Biochemist: The site on this ribosomal-protein-alanine N-acetyltransferase mixes aromatic and aliphatic side chains with serines and charges of both signs. How does a binder cover the greasy parts while satisfying the polar ones?

The target is: MKVKIGDFEIRNATEDDVGEILDIDKTVFSTIWSPSFLRQQLRSEKCFHRVLNKNGMIIGHSGLMRLHDEGHITTMAIKPENQNSGLGSLLLADLCSLAIDSDLKGITLEVRVGNLKAQGLYRKFGFIPAGVRSNYYSDTGEDALIMWLTDLPNKKVIKIVESTFRNSLVQKV

The starting minibinder, 69 residues long, is: MSIIEIFKELFKEFLQRMVEEYGLPKEEAEELLREFEEKIKSKGLDTMEALLKLYDEYHEKIEKKWKNR

This is the structural model for those sequences.
């Protein structure tokens, strides 16, 4: 499935994208997936893995794994130079849309308790805190905040997904 | 927790592919899955880095034995 929004395109990742995806992750995360693990995700029918393109260049990616009627956001990353321009909202809207189209009833994720920017993004889409996992991130010993988006589909999520796609079409980068 | 479930499920799918495509016996795949799950539990593995390290160790070992024959 392909989504075209202004100068941006979101499409399913393929195995040809593995190198570019991992190159992004090296700039964003302290621990990155192995090529083997990423390829396993790309081969799984339970996983949606999406790349965000601008002018033919991969500048971000995201992942959602389905388990029963729930989804788990496995990753979301945007090249540092493209951050803080609303693209996180675009990737999250894409994942929420896929979750709704797949009849998922909820989505969960983990995020660093100190990452207030990402938490704010998730809260905008209706994610709420649901727990903490102590010492989850091995690099710092930082806790993870567990967040949930429940009762899908719901009108708030549908509205913010539609608004996010509409706003991206209007804004030129 | 949910990161643990992600690794367990993807490892299970890898094993199923090795059974179907590369001749890994189903009974051996079941034992490998049990071993993987038991190591997660007994070593208290609950971080991305620890789970990835275990996954890659098993993935490499199994591929060497069955895929490159």
């Amino acid at each position: 499935m392909k989504v075209k929004i202004g100068d941006f395109e979101i499409r399913n990742a393929t195995e040809d994208d593995v190198g570019e995806i991992l190159d992004i992750d090296k700039t964003v995360f302290s621990t990155i997936w192995s090529p083997s693990f990423l390829r396993q995700q790309l081969r799984s029918e339970k996983c949606f893995h999406r790349v965000l393109n601008k002018n033919g260049m991969i500048i971000g990616h995201s992942g959602l794994m389905r388990l029963h009627d729930e989804g788990h956001i496995t990753t979301m990353a945007i090249k540092p130079e493209n951050q803080n321009s609303g693209l996180g909202s675009l990737l999250l809207a894409d994942l929420c849309s896929l979750a709704i189209d797949s009849d998922l009833k909820g989505i969960t994720l983990e995020v660093r308790v100190g990452n207030l920017k990402a938490q704010g993004l998730y809260r905008k889409f209706g994610f709420i805190p649901a727990g903490v996992r102590s010492n989850y991130y091995s690099d710092t010993g930082e806790d993870a905040l567990i967040m949930w988006l429940t009762d899908l589909p719901n009108k708030k999520v549908i509205k913010i997904v539609e608004s996010t796609f509409r706003n991206s079409l209007v804004q030129k980068v | 927790m949910s990161i643990i479930e992600i690794f367990k499920e993807l490892f299970k799918e890898f094993l199923q592919r090795m059974v179907e495509e590369y001749g890994l016996p189903k009974e051996e795949a079941e034992e490998l899955l049990r071993e993987f799950e038991e190591k997660i539990k007994s070593k208290g593995l609950d971080t991305m880095e620890a789970l990835l390290k275990l996954y890659d160790e098993y993935h490499e070992k199994i591929e060497k034995k069955w895929k490159n024959r």

Structural biologist: The binder lays its first and third helices against the target's Trp33, Phe37, Met65 and Leu67 and their polar neighbours. All structures and binding effects here come from computation, not experiment. Each round is compared with the parent, the best design so far.

Biochemist: What do E9K and F14W do in round one?

Structural biologist: In the binder's first helix, Glu9 forms a salt bridge with target Lys46 and rests against Met65 and Leu67, while Phe14 grazes target Gln40. Predicted affinity falls sharply. No reliable binding pose emerges. A lysine facing Lys46 could be repelled, but the bulky tryptophan may also contribute.

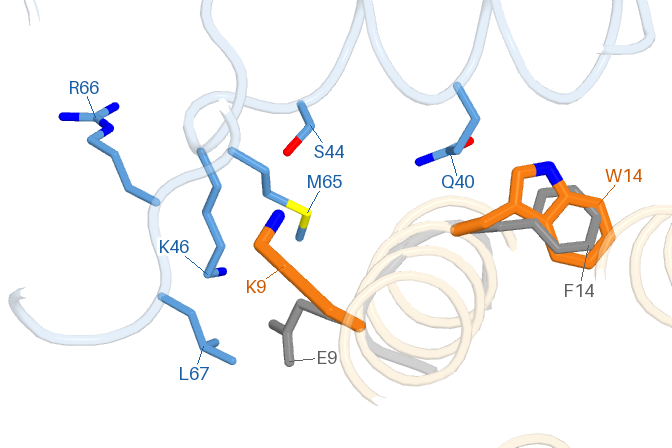
E9K and F14W, laid onto the parent's pose near target Gln40, Lys46, Met65 and Leu67, with old side chains gray, new ones orange and target residues blue. In every panel, a dashed line is a polar contact in that particular model; a bond that most other predictions lack is treated as absent in the text.

Biochemist: And E13N with D46N?

Structural biologist: Binder Glu13 hydrogen-bonds to target Ser44 and pairs with Lys46, and the loop residue Asp46 has a backbone hydrogen bond with target Arg133. There is a large fall in predicted affinity, and the binder cannot be placed with confidence. Both replacements remove a negative charge near a basic target residue, which may be the cost.

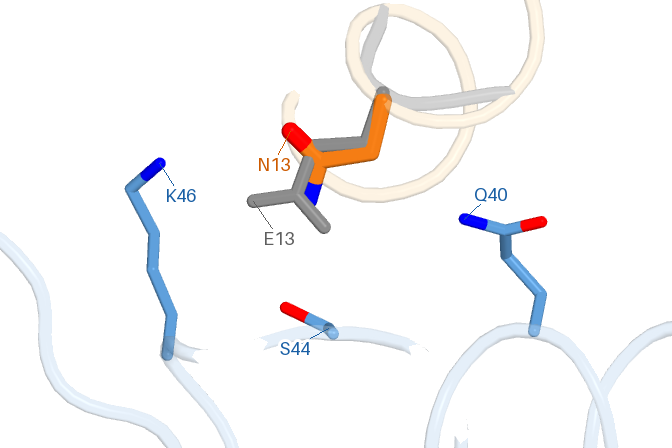
E13N, overlaid on the parent's pose, with target Gln40, Ser44 and Lys46.

Biochemist: What about F14L alone?

Structural biologist: Binder Phe14 only skims target Gln40. With leucine, predicted affinity falls. The contact stays just as marginal, so the interface doesn't explain this; perhaps the ring supports the binder's own fold.

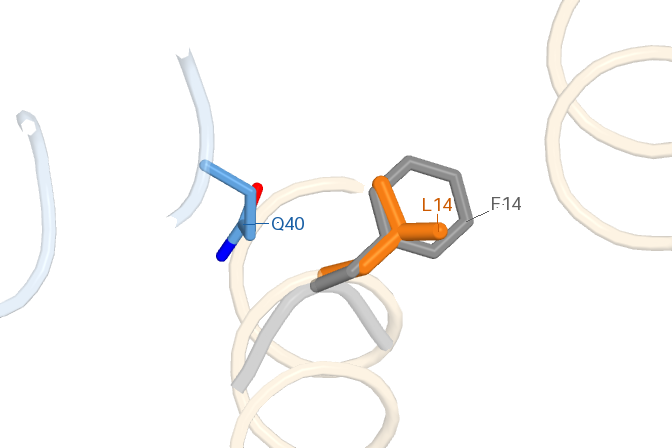
F14L beside target Gln40.

Biochemist: Round four is S2R. Where does that sit?

Structural biologist: In the binder's N-terminal loop, where Ser2 hydrogen-bonds to target His72. Predicted affinity rises, and this becomes the parent. Arg2 lies along target Leu67 and forms a salt bridge with Glu70, so its length and charge probably both help.

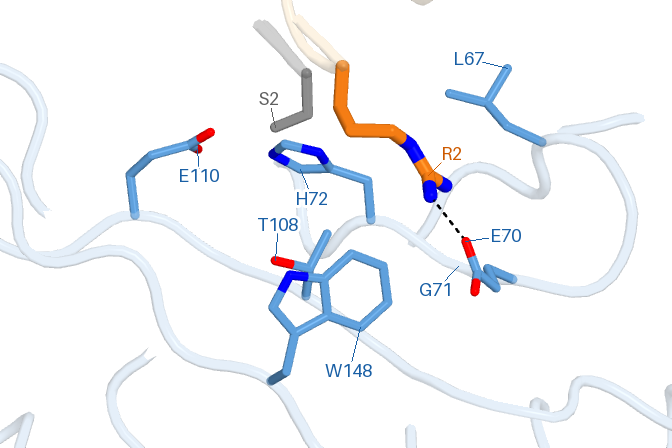
S2R among target Leu67, Glu70, His72 and Trp148.

Biochemist: How do I6Y and Y55I fare?

Structural biologist: Binder Ile6 nestles against target Met65 and His72, and Tyr55, in the third helix, against target Phe37 and Gln40. Predicted affinity falls steeply, leaving no trustworthy pose. Tyrosine may crowd the first spot, or isoleucine may underfill the second.

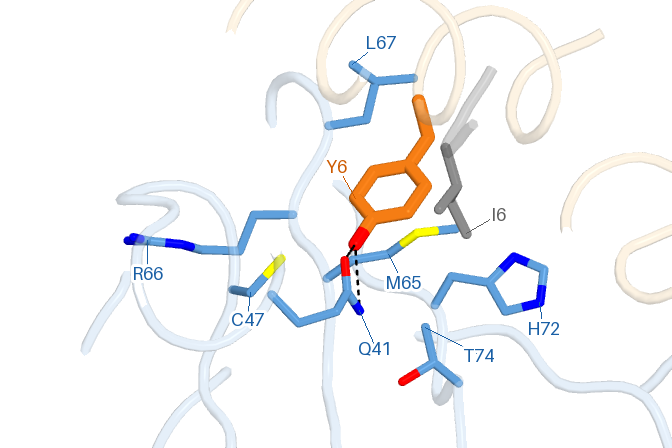
I6Y with target Met65, Leu67 and His72.

Biochemist: And D46L with Y55L?

Structural biologist: In this parent, Asp46 only brushes target Arg133 and Tyr136, while Tyr55 still meets target Phe37 and Gln40. Again predicted affinity falls a long way, and the pose is uncertain. Both rounds that remove Tyr55 suggest its ring matters, though neither isolates it.

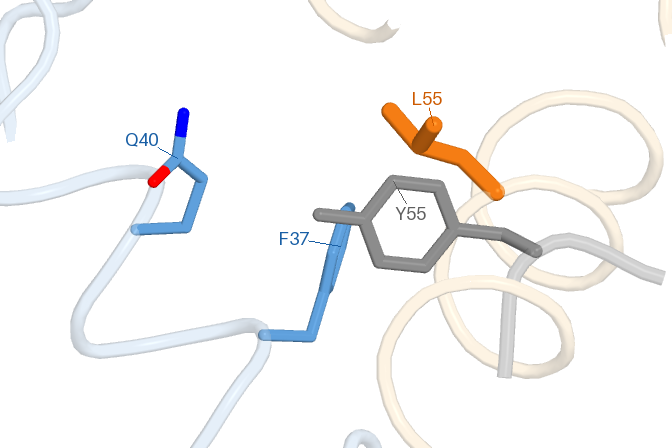
Y55L next to target Phe37 and Gln40.

Biochemist: What happens with E5L and R17Y?

Structural biologist: Both are in the first helix. Glu5 leans on target Leu67, and Arg17 hydrogen-bonds to target Gln40 while lying against the like-charged Arg43. Predicted affinity falls. Leu5 hardly reaches Leu67, and Tyr17 keeps contact with Arg43 but loses the hydrogen bond. Either loss could be responsible.

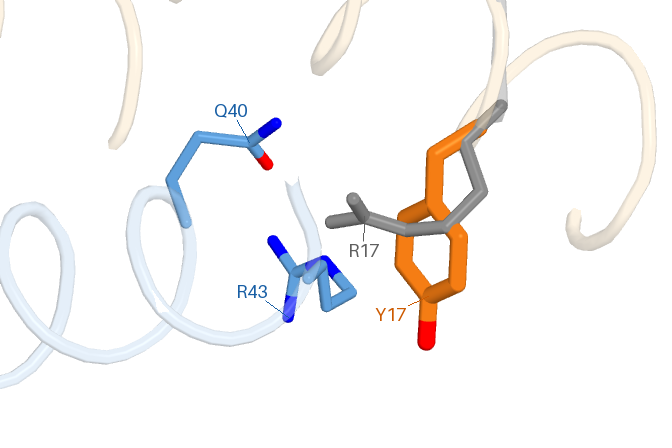
R17Y with target Gln40 and Arg43.

Biochemist: Round eight brings M1S and E49A. What do those positions touch?

Structural biologist: Binder Met1 rests on target Arg133, and Glu49, in the third helix, contacts target Thr31 and hydrogen-bonds to Ser138. Predicted affinity rises, so both replacements are carried forward. Ser1 and Ala49 scarcely touch those partners, and the contacts offer no explanation for the gain.

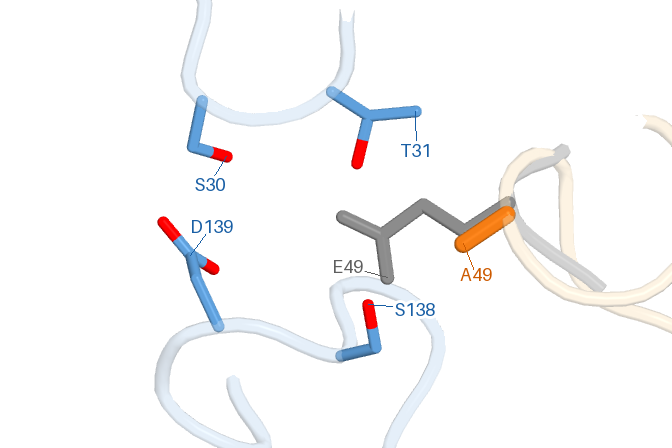
E49A near target Thr31, Ser138 and Asp139.

Biochemist: What about E13L and F14K?

Structural biologist: Binder Glu13 engages target Ser44 and Lys46, with Phe14 at the fringe near target Gln40. The pair makes predicted affinity fall heavily, and no dependable pose remains. Leucine can make neither of the glutamate's polar bonds, and lysine may be unwelcome near the target's basic residues.

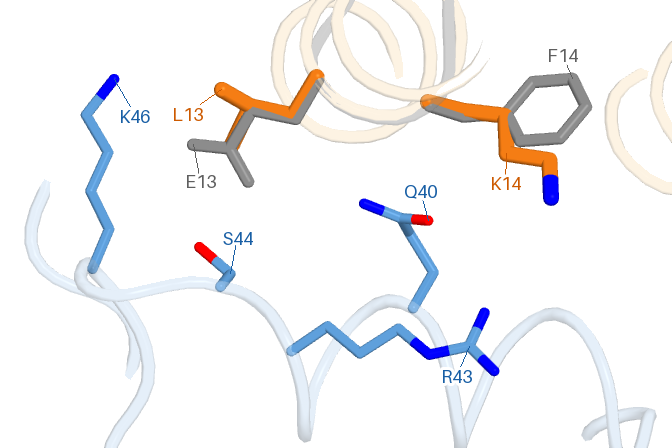
E13L and F14K, superimposed on the parent's pose, with target Gln40, Arg43, Ser44 and Lys46.

Biochemist: And R2L with E5L?

Structural biologist: Binder Arg2 now pairs with target Glu70 and lies against Leu67, Thr108 and Trp148. Binder Glu5 touches target Leu67 and hydrogen-bonds to His68. Predicted affinity falls sharply. Both leucines contact Leu67, and Leu2 also meets target His72 and Thr108, but the salt bridge and hydrogen bond are gone. Greasy contact seems a poor substitute for them.

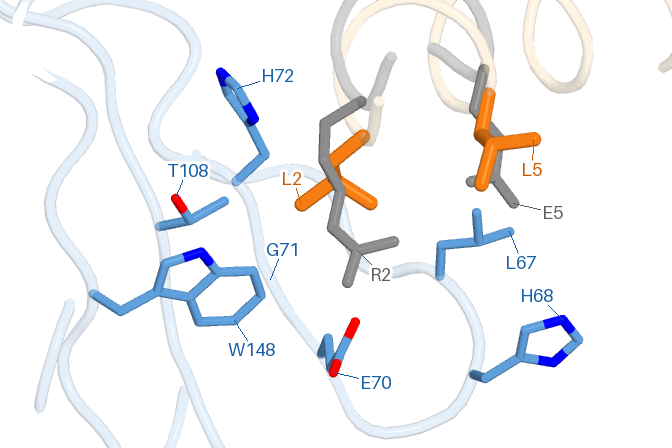
R2L and E5L among target Leu67, His68, Glu70 and His72.

Biochemist: What do R2V and F7I do?

Structural biologist: Arg2 has those same partners, and binder Phe7 sits against target Phe37. The fall in predicted affinity is large. Val2 touches target His72 and Thr108 with no salt bridge, and Ile7 still meets Phe37. Binder Ile3 gains target Tyr136, but Glu5 loses both its partners and Met48 leaves target Trp33. The smaller side chains may change how the binder sits.

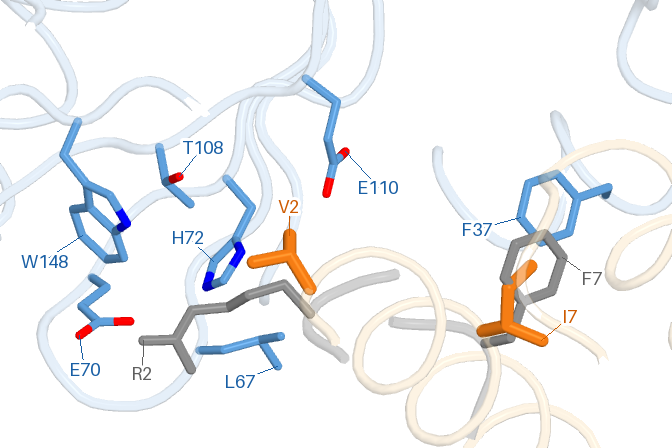
R2V and F7I with target Phe37, Glu70, His72 and Thr108.

Biochemist: How about E13H by itself?

Structural biologist: This replaces the binder's link to target Ser44 and Lys46. Predicted affinity falls far below the parent's. The binder adopts a different pose, with His13 hydrogen-bonding to target Glu70 and touching Trp148. Together with the asparagine and leucine variants, this suggests that Glu13 helps fix the binder's orientation.

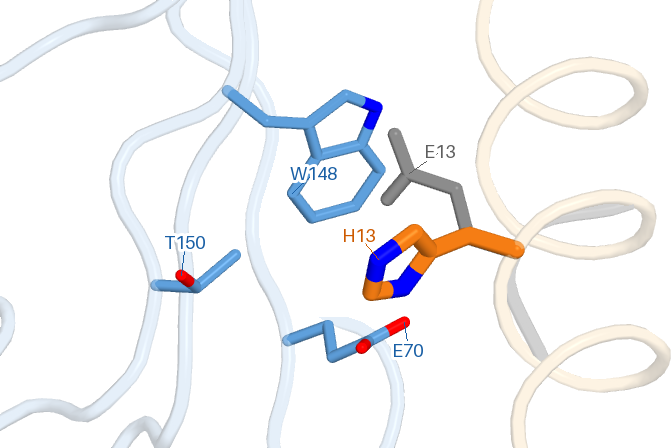
E13H, with the old binder laid onto the new pose, near target Glu70, Trp148 and Thr150.

Biochemist: What comes of R2S with D46K?

Structural biologist: Binder Arg2 bridges to target Glu70, whereas Asp46 makes only glancing contact with target Arg133 and Tyr136. Predicted affinity is about unchanged, and the parent stays. Ser2 hydrogen-bonds to target His72 and Glu110, and Lys46 grazes target Ser134 and Tyr136. Binder Ile3 and Glu9 pick up target Tyr136 and Leu67 respectively, while Glu5 loses its hydrogen bond. Serine's polar bonds, unavailable to leucine or valine, may offset the lost bridge, though Lys46 could also contribute.

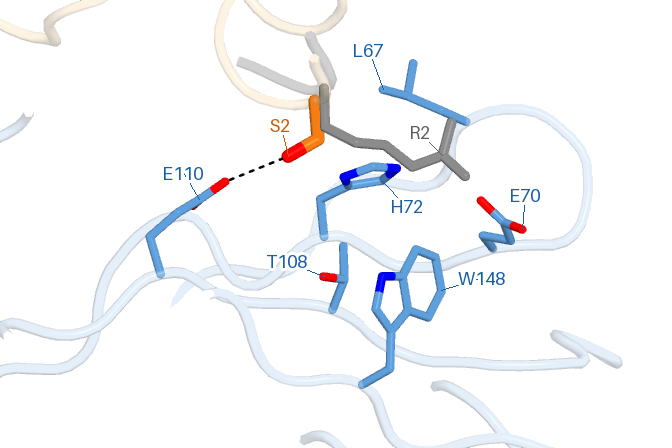
R2S among target Glu70, His72 and Glu110.

Biochemist: And D56E?

Structural biologist: Asp56, in the binder's third helix, hydrogen-bonds to target Ser34. With one extra methylene, predicted affinity falls steeply. Yet Glu56 bonds to both the side chain and backbone of Ser34, and binder Leu10 and Glu13 add contacts with target Gln40 and Ser44. Binder Glu5 loses its bond to target His68, but the contacts don't account for so large a fall.

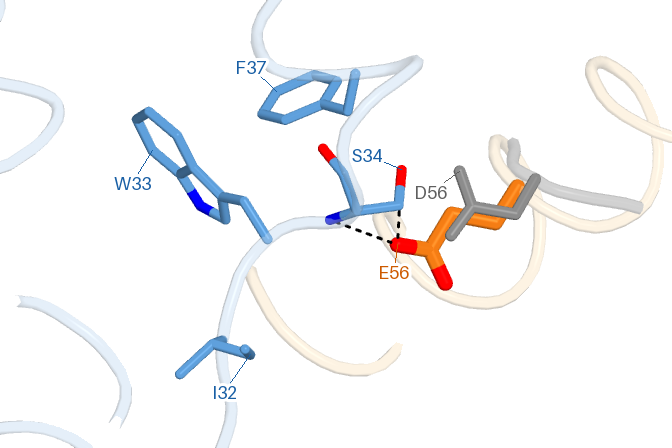
D56E beside target Trp33, Ser34 and Phe37.

Biochemist: What does R17Q do?

Structural biologist: Binder Arg17 bonds to target Gln40, close to the positive Arg43. Predicted affinity holds roughly level, so the parent is kept. Gln17 preserves the hydrogen bond and no longer contacts Arg43. Simply removing the like charge appears to gain little.

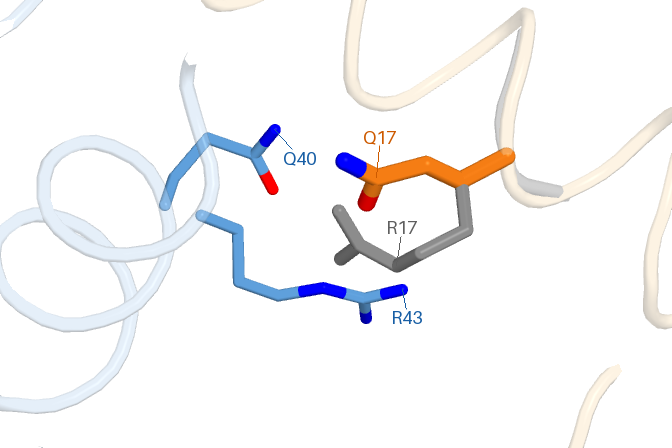
R17Q near target Gln40 and Arg43.

Biochemist: And R17E with M48K?

Structural biologist: Arg17 again starts beside target Gln40 and Arg43, and Met48, in the binder's third helix, rests on target Trp33. Predicted affinity rises, and both replacements are kept. Glu17 retains the Gln40 bond and forms a salt bridge with Arg43. Lys48 lies against target Trp33 and Thr31 and hydrogen-bonds to the latter's backbone. Binder Phe7 also gains Trp33, and Asp56 gains a bond to target Ser36. Turning repulsion into attraction plausibly helps, but so might the lysine's new bond.

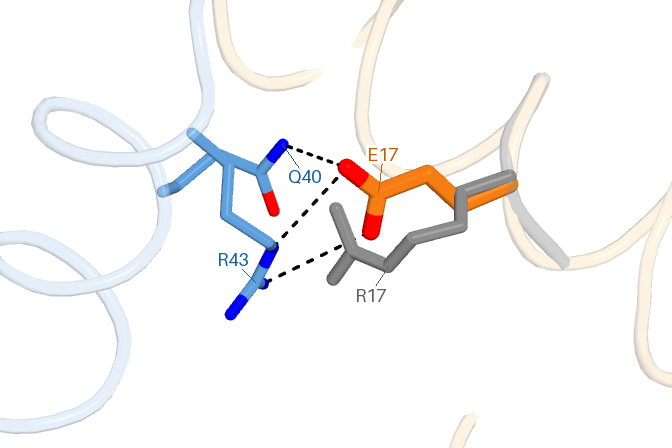
R17E near target Gln40 and Arg43.

Biochemist: Which design comes out best overall?

Structural biologist: The one carrying M1S, S2R, R17E, M48K and E49A. Its predicted affinity is far above the start's, and its interface is modelled with confidence.

Its sequence is: SRIIEIFKELFKEFLQEMVEEYGLPKEEAEELLREFEEKIKSKGLDTKAALLKLYDEYHEKIEKKWKNR

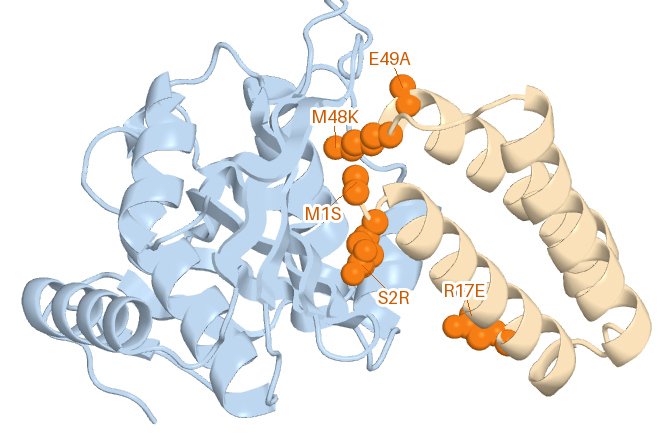
The whole final complex, with the target pale blue, the binder pale orange and side chains that differ from the start as orange spheres.

Biochemist: So what does this target want from a binder?

Structural biologist: The predictions favor a hydrophobic centre with a matched polar rim. Binder Ile6, Phe7, Leu10, Leu52 and Tyr55 cover target Trp33, Phe37 and Met65, though none is varied alone. Around them, the favored binder has arginine at 2 for target Glu70, and glutamates at 5, 9, 13 and 17 for target His68, Lys46, Ser44 and Arg43 respectively. Lysine at 48 offers both packing and a hydrogen bond, and position 56 prefers the short aspartate.

They argue against replacing Glu13, lengthening Asp56 or trading Phe14 for leucine. Less certainly, since the evidence comes from paired replacements, they disfavor aliphatic side chains at 2, 5, 7 and 55, extra bulk at 6 and a positive charge at 9.